# Changing a helical minibinder against a Prevotellaceae protein

The binder covered a mixed surface on the secretion system C-terminal sorting domain-containing protein from Prevotellaceae. Strands formed most of the site, bordered by a short helix and loops, with hydrophobic side chains lying among charged groups and exposed backbone. All structures here were predictions, and all outcomes came from scoring their interfaces, not from measurement.

Target sequence: MKKIFTIATALVCSIMANAQTLTFKHDGNVIPNGGEIVVSTYDETMMEVGILQFTPHIKLNGTEAASKDNPVTVQVEHLDGETLELCAFGACMPYKQVVSATATTADMGTGLPANTDTDIQLHSSWIMDKTIATSKCKVSAWYGDDASKAISFILYMSNDPEVVAGIDHVTADGTIALNGRTLNYSFPTAAAHTFEMYTMDGKKANSVVLNGNGAVSLDGLAKGMYIYTIKNGKETVSGKVVLK

Starting binder sequence: SAAEELNRRQALELEREFDERYANRDPDGDERDLVDIIVRARRLQEYLDGDMRRRMERLFRRAKRVLRRILRRR

Predicted structure:
């Protein structure tokens, strides 16, 4: 009985190892299928003429190269905000509702080579007039002609403080994350961590010691952008966060 | 290649649109379309070479000057 199960397991693993797989990434991080990301970086060189432009670089990686018999399609579907332009596989295409780009070769730049992060540029442009800008789209990719097998994610391109991502840290000592206005933390084996928040003009807005596992409400703080620090006596982590 | 031909066609269309709508007229209410021309002319420079790239560089500079003029009047 053990020998039979061992043989069957090895065969299943071998079959699964031959499956073609697509993966989206942003900033070196895998985007889970069905997930979503927020991009708030923009092109500062366009601001001199009153244009706010988001230009995220999404990477597409496939375990097999694209070919004429097994092409790779990227599709972008507009969901909200200003229309987007897609630059993929060596060409740029504006659209209003939906656009697709297809790679049919393994060529660098114009195709999809195997096991290579290939750049997919998406951008949204706005006239700067003090308006909060948020664009939303769905990005999908698939091999061949079966879109039902696509991987996909939701992309927000936004300067809205209420959309911009909060705190999410994973360290050797544990985790700390902001969900809404609740700071969730887990430091089961580490010394106490001091979490502090400062207004952008440098005034301390909050200071709390985090021990073990728990949650802290930030409901007492005004909406806005803050600088935070997390200290444990050996290292300090800092960043920016928007309370919504 | 097909990608190169698509980029060249789009660049020519963009140049024609700018010349027809913005080069010698008083632009009113067309700021959004002009922003699209600026953004696309800059981006297409990364995908074009030779004469067409130089033409997109010039279009980018010309279109920016027009937008600055429009926004300054506000």
């Amino acid at each position: 009985m053990k020998k039979i199960f061992t043989i069957a397991t090895a065969l299943v693993c071998s079959i699964m190892a031959n499956a073609q797989t697509l993966t989206f990434k942003h900033d070196g991080n895998v985007i889970p299928n069905g997930g979503e990301i927020v991009v708030s970086t923009y092109d500062e060189t366009m601001m001199e003429v009153g244009i706010l432009q988001f230009t995220p670089h999404i990477k597409l990686n496939g375990t097999e190269a694209a070919s004429k018999d097994n092409p790779v399609t990227v599709q972008v579907e507009h969901l909200d905000g200003e229309t987007l332009e897609l630059c993929a596989f060596g060409a740029c295409m504006p659209y209003k509702q939906v656009v697709s780009a297809t790679a049919t070769t393994a060529d660098m730049g114009t195709g999809l080579p195997a096991n290579t992060d290939t750049d997919i540029q998406l951008h949204s442009s706005w006239i700067m007039d003090k308006t909060i800008a948020t664009s939303k789209c769905k990005v999908s990719a698939w091999y061949g002609d079966d879109a039902s097998k696509a991987i996909s994610f939701i992309l927000y391109m936004s300067n809205d403080p209420e959309v911009v991502a909060g705190i999410d840290h994973v360290t050797a000592d544990g985790t700390i994350a902001l969900n809404g206005r609740t700071l969730n933390y887990s430091f089961p084996t580490a010394a106490a961590h001091t979490f502090e928040m400062y207004t952008m003009d440098g005034k301390k807005a909050n200071s709390v010691v985090l021990n073990g596992n728990g949650a802290v409400s930030l409901d007492g703080l005004a909406k806005g952008m803050y600088i935070y620090t997390i200290k444990n006596g050996k290292e300090t982590v800092s960043g920016k966060v928007v309370l919504k | 290649s097909a990608a190169e031909e698509l980029n060249r066609r789009q660049a020519l269309e963009l140049e024609r649109e700018f010349d027809e709508r913005y080069a010698n007229r008083d632009p009113d209410g067309d700021e959004r379309d002009l922003v699209d021309i600026i953004v696309r002319a800059r981006r297409l420079q990364e995908y074009l070479d030779g004469d067409m790239r130089r033409r997109m560089e010039r279009l980018f500079r010309r279109a920016k000057r027009v937008l600055r003029r429009i926004l300054r009047r506000r």

The binder had 74 residues in three helices. Helix 1 lay along target G90 to M93, helix 2 crossed the strands near target I51, E85 and I127, and helix 3 covered target M46, V49 and I51. Each mutant was made from the best design so far, the current lead, and compared with it. Below, changed residues belong to the binder and their contact partners to the target.

## Mutant 1: A3R/R40E/L67Y

A3 in helix 1 rested on G90, R40 in helix 2 touched P94 and formed a salt bridge with E85, and L67 in helix 3 met I51. Predicted affinity decreased sharply, and no reliable binding mode emerged. Repulsion between the new glutamate and target E85 was plausible, although either enlarged side chain could also have interfered.

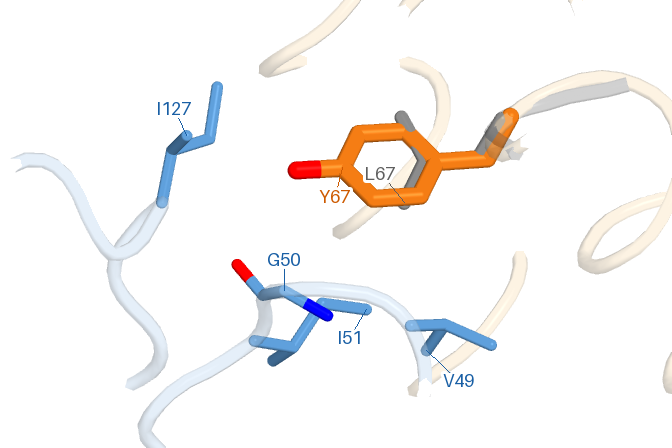
L67Y overlaid on the earlier pose near target V49, G50, I51 and I127, with the old side chain gray, the new one orange and target residues blue. Dashes in these pictures mark polar contacts in a single prediction; the text follows the consensus of the predictions, so the two can differ.

## Mutant 2: K64A/L67M

In helix 3, K64 lay against V49 and L67 against I51. Predicted affinity was essentially unchanged, so the starting design remained the current lead. Alanine still reached V49, while methionine only grazed it. Binder R42 lost its salt bridge to D43, perhaps offset by new contacts from binder R32 to the T83 backbone and binder L71 to G50.

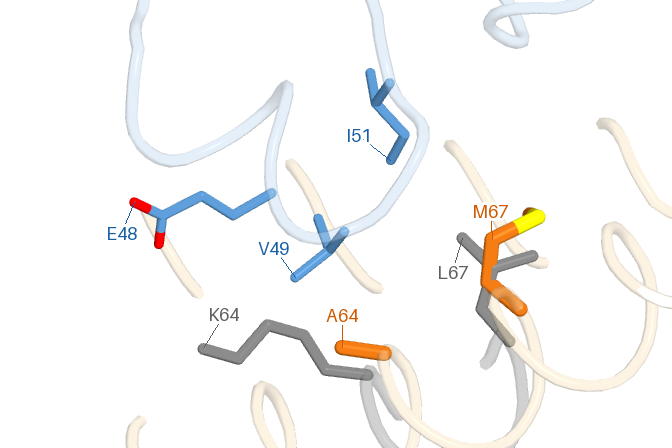
K64A/L67M beside target E48, V49 and I51.

## Mutant 3: N7F/R32S/V39Q

N7 in helix 1 hydrogen-bonded to the backbone of G90 and C92. In helix 2, R32 paired with E82 and bonded to the S125 backbone, while V39 touched Q53. The mutant was far inferior by the score and could not be placed reliably. Phenylalanine's side chain cannot make asparagine's hydrogen bonds, one possible cause among several.

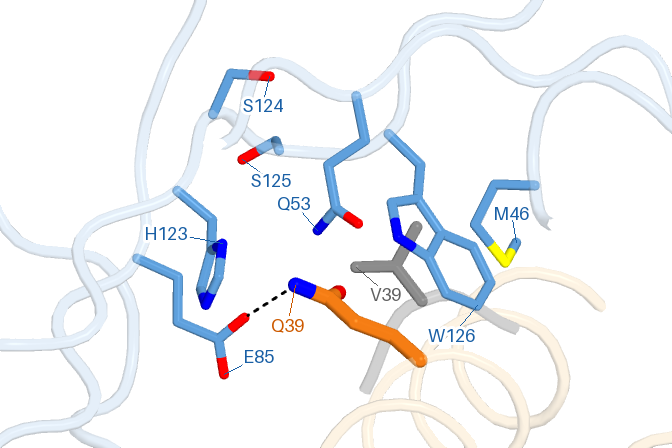
V39Q near target Q53, E85, H123 and S125.

## Mutant 4: V39A/R58S

V39 sat against Q53, whereas R58 in helix 3 had no persistent partner. Predicted affinity increased, and both changes were carried forward. A39 now met L84, and S58 remained out of contact. The smaller alanine may have let helix 2 settle against the strands, although neither change was tested alone.

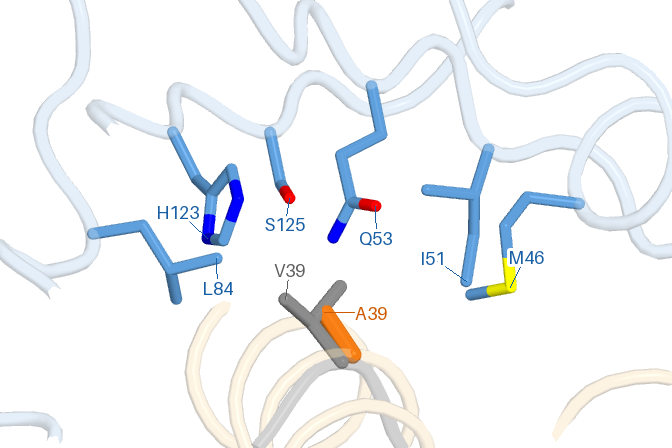
V39A among target I51, Q53, L84 and H123.

## Mutant 5: R32Q/R43T/Y47L

Along helix 2 of the current lead, R32 engaged E82 and S125, while R43 hydrogen-bonded to Q53 and H123 and lay across E85 and C87. Y47 covered C87, G90 and C92 and bonded to Q121. This combination was superior by the score and became the current lead.

Q32 kept the E82 contact and S125 backbone bond without the salt bridge. T43 hydrogen-bonded to E85, and both T43 and L47 touched C92. Salt bridges also formed from binder D33 to K96 and binder R40 to E85. Together, the shorter side chains probably seated the helix better.

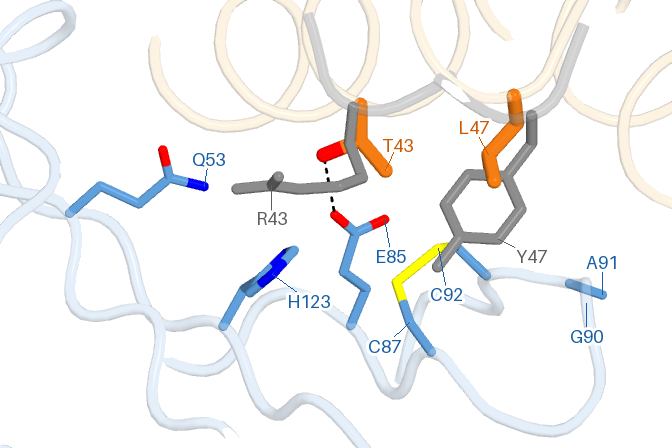
R43T/Y47L near target E85, C87, C92 and H123.

## Mutant 6: Q10K/T43R

Q10 in helix 1 brushed C92, M93 and P94, and T43 hydrogen-bonded to E85. The changes were expected to reduce affinity. K10 leaned on P94, while R43 reached C87, C92 and H123 without bonding to E85. Losing threonine's hydrogen bond may have outweighed the added packing.

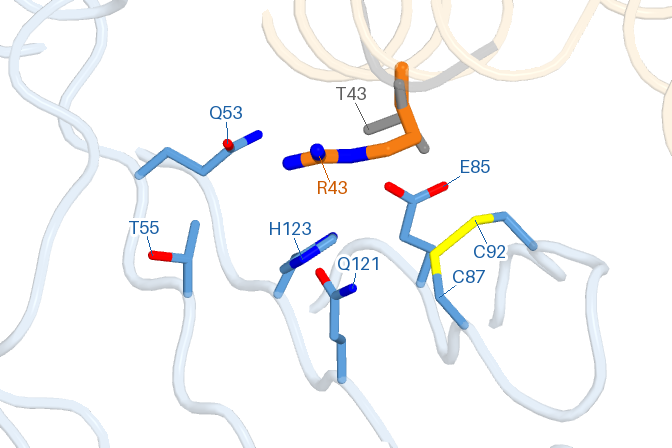
T43R near target Q53, E85, C87, C92 and H123.

## Mutant 7: Q10K/I38T/T43R

Q10 skimmed C92 to P94, I38 in helix 2 pressed against I51, and T43 bonded to E85. A large decrease in predicted affinity followed, with no dependable arrangement of the complex. Only I38T distinguished this mutant from the previous one, suggesting that a small polar residue was a poor partner for hydrophobic target I51.

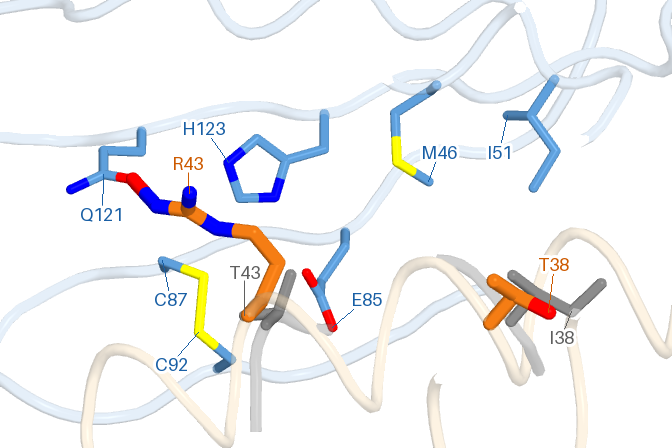
I38T/T43R with target M46, I51, E85 and H123.

## Mutant 8: D33N/L67I/R74K

D33 in helix 2 paired with K96, L67 contacted I51, and terminal R74 grazed I127 and D129. The mutant was inferior by the score. N33 had no lasting partner, I67 only brushed V49 and I51, and K74 skimmed D129. The lost charge pair and looser packing probably outweighed a new contact between binder E31 and I127.

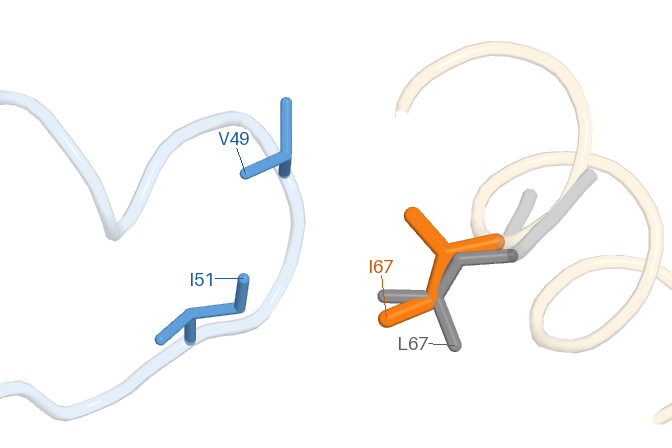
L67I beside target V49 and I51.

## Mutant 9: N7I/R42S/K64I

N7 bonded to the G90 and C92 backbone, R42 in helix 2 bonded to T45 and covered M46, and K64 met V49. Predicted affinity decreased greatly. I64 retained V49, but I7 scarcely reached G90 and S42 scarcely reached M46. Binder A3 also left G90. A new bond from binder Q10 to the C92 backbone apparently could not replace those lost.

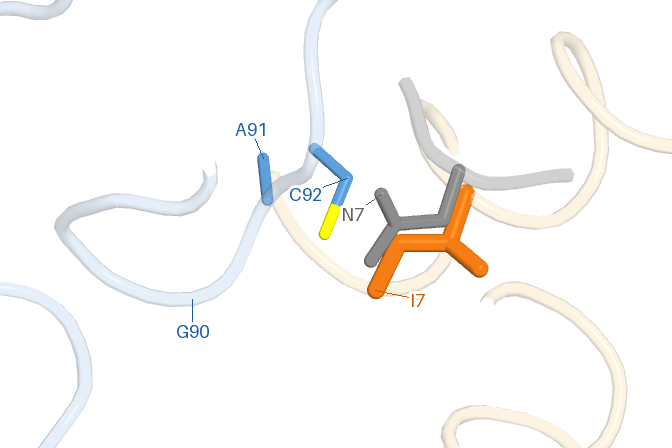
N7I beside target G90, A91 and C92.

## Mutant 10: Q10R/R40W

Q10 lightly touched C92 to P94, while R40 lay on L84 and P94 and paired with E85. By the score, this mutant was far inferior, and its position on the target was uncertain. Tryptophan could not preserve the salt bridge, and either larger side chain might have crowded target P94.

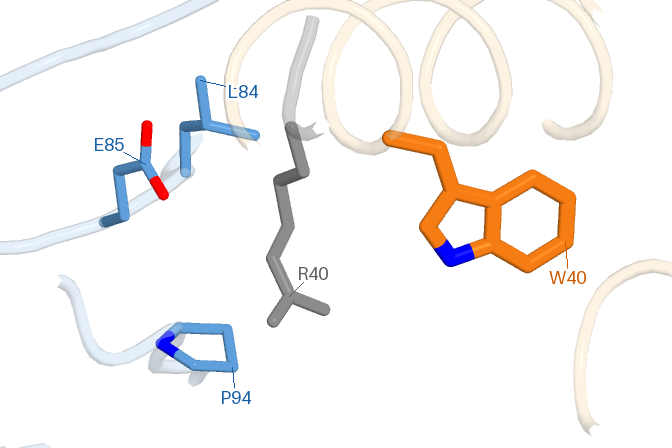
R40W overlaid on the earlier pose near target L84, E85 and P94.

## Mutant 11: L6I/N7Y/Q32Y

L6 in helix 1 contacted M93, N7 bonded to the backbone of G90 and C92, and Q32 to that of S125. These changes were expected to reduce affinity severely. No trustworthy binding mode was found, possibly because bulky rings fitted poorly where amides had met the target backbone.

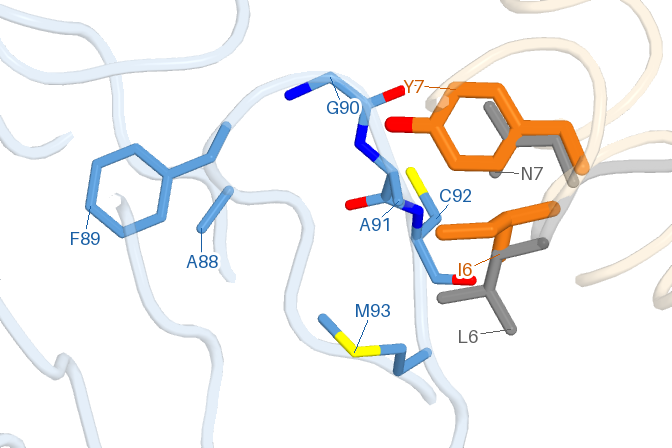
L6I/N7Y overlaid on the earlier pose along target A88 to M93.

## Mutant 12: N7L/I38E/T43P

N7 held the G90 and C92 backbone, I38 met I51, and T43 bonded to E85. Predicted affinity decreased steeply, leaving no reliable placement. Each change was a plausible cause: leucine removed a hydrogen-bonding amide, glutamate put charge at a hydrophobic contact, and proline could have distorted helix 2.

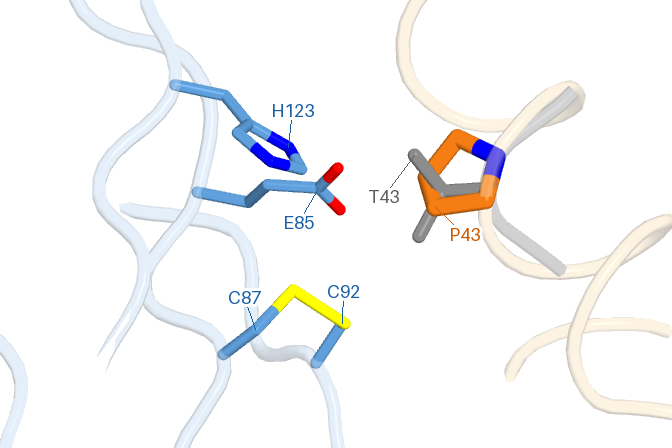
T43P overlaid on the earlier pose near target E85, C87, C92 and H123.

## Mutant 13: D33E/T43R

D33 formed a salt bridge with K96, and T43 a hydrogen bond with E85. The result was inferior by the score. E33 made no sustained contact despite keeping the charge, which suggested that length mattered. R43 touched C92 and H123, while binder R40 lost its bridge to E85, another likely cost.

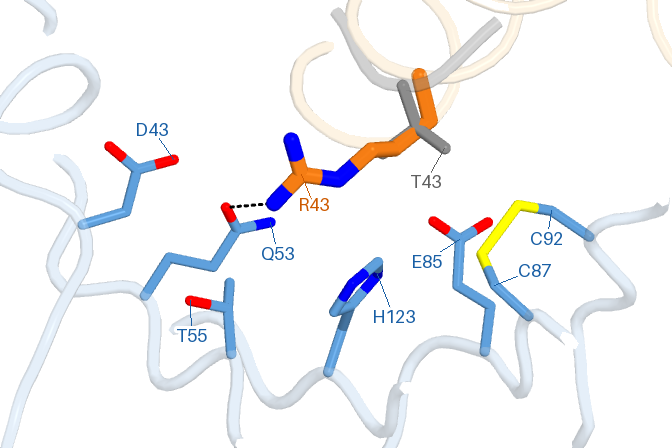
T43R among target Q53, E85, C92 and H123.

## Mutant 14: Q10M/Q32E/F60S

Q10 brushed C92 to P94, Q32 engaged E82 and the S125 backbone, and F60 in helix 3 covered M46. Predicted affinity decreased markedly. M10 remained peripheral, S60 lost contact, and E32 placed negative charge beside E82. Binder D33 and D36 both lost their bridges to K96. Repulsion and lost hydrophobic cover probably contributed.

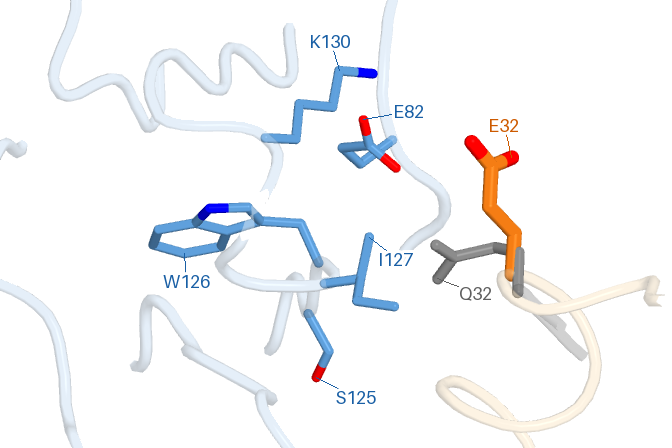
Q32E near target E82, S125, W126 and I127.

## Mutant 15: Q10N/T43R

Q10 made glancing contact with C92 to P94, and T43 lay against E85 and C92. The pair of changes was expected to reduce affinity. N10 bonded to the C92 backbone and R43 to H123, but target E85 lost its bonds to binder positions 40 and 43. Those interactions seemed more valuable than their replacements.

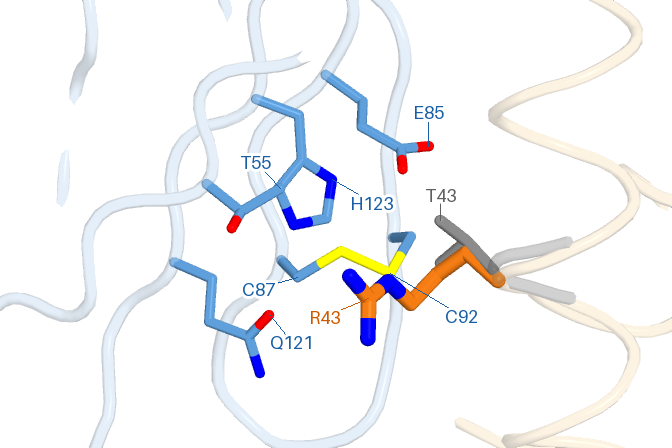
T43R beside target E85, C87, C92 and H123.

## Mutant 16: Q32R/R40H/K64W

Q32 bonded to the S125 backbone, R40 paired with E85, and K64 rested on V49. Predicted affinity decreased. R32 traded the backbone bond for a salt bridge with E82, H40 hydrogen-bonded to E85, and W64 kept V49. Binder D36 and A39 both left L84, suggesting a less favorable seating of helix 2.

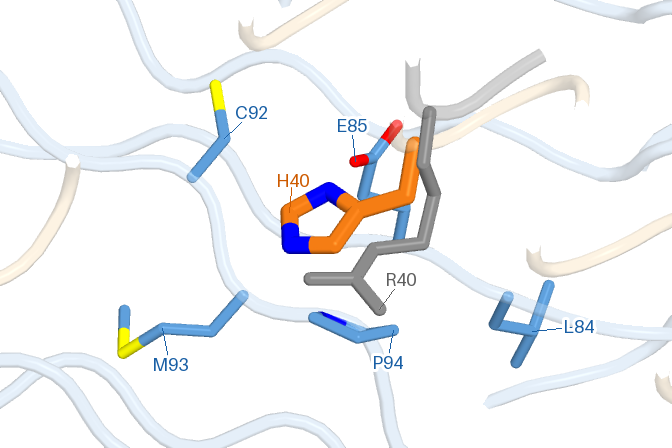
R40H near target L84, E85 and P94.

## Mutant 17: A3G/E31F/D36N

A3 sat on G90. In helix 2, E31 grazed I127, while D36 touched L84 and paired with K96. The score placed this mutant as inferior. F31 settled against I127 and N36 retained L84, but G3 made only faint contact. Target K96 lost its bridges to binder positions 33 and 36, which may have outweighed the aromatic packing.

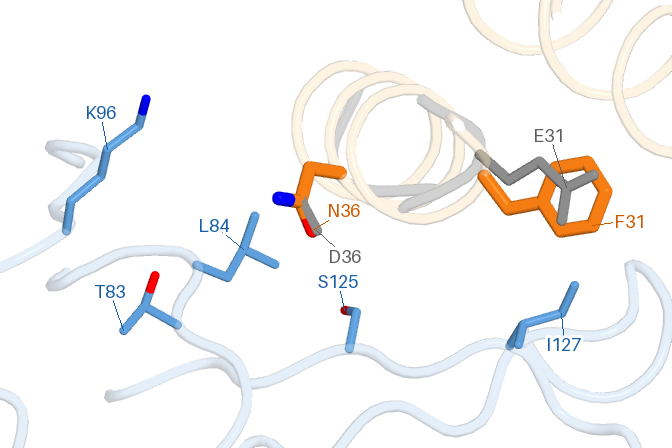
E31F/D36N with target L84, K96 and I127.

## Mutant 18: E31R/V35F/L47V

E31 skimmed I127, V35 in helix 2 nestled among I51, S125, W126 and I127, and L47 touched C92. The changes were expected to reduce affinity greatly. R31 and V47 kept similar contacts, but F35 reached only I51 and I127. Binder Q32 lost E82 and S125, and binder D33 lost K96, as though the large ring had wedged this end of the helix away.

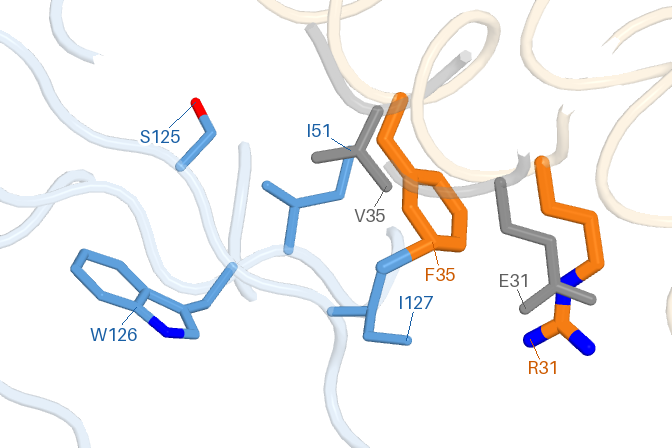
E31R/V35F near target I51, S125, W126 and I127.

## What this target wants from a binder

The best design was mutant 5, which carried R32Q/V39A/R43T/Y47L/R58S relative to the start. It was far superior to the starting design by the score, and its interface was predicted with confidence.

Final binder sequence: SAAEELNRRQALELEREFDERYANRDPDGDEQDLVDIIARARTLQELLDGDMRRRMESLFRRAKRVLRRILRRR

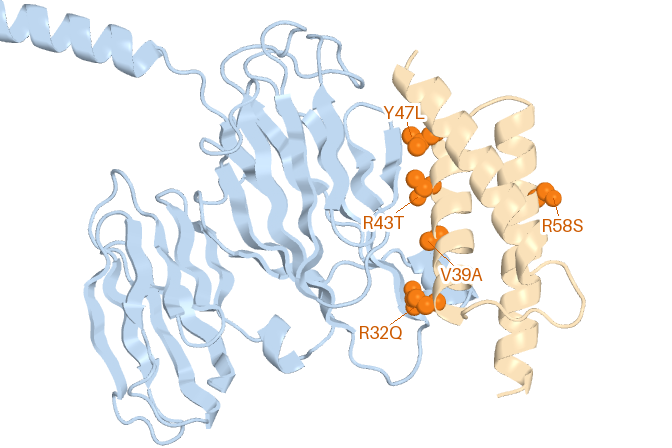
The final complex, with the target pale blue, the binder pale orange and side chains that differ from the start as orange spheres.

The predictions favored compact side chains along binder helix 2: V35 between target I51 and I127, A39 against target L84, T43 bonding to target E85, and L47 on target C92. Complementary charges accompanied them, with binder R40 facing target E85 and binder D33 and D36 facing target K96. Amides suited the exposed backbone, through binder N7 at target G90 and C92 and binder Q32 at target S125.

Hydrophobic cover came from binder I38 and L67 on target I51, binder F60 on target M46, and binder A3 and L6 on target G90 and M93. Binder R42 added a hydrogen bond to target T45. Binder position 64 seemed less selective, since every side chain tried there reached target V49.

The predictions disfavored designs with hydrophobic or aromatic residues at binder position 7, an acid at 32, a large ring at 35, polar residues at 38, or arginine or proline at 43. They also disfavored losing the charge pairs with target E85 and K96. Because changes came in groups, most of these preferences remained inferences about individual positions.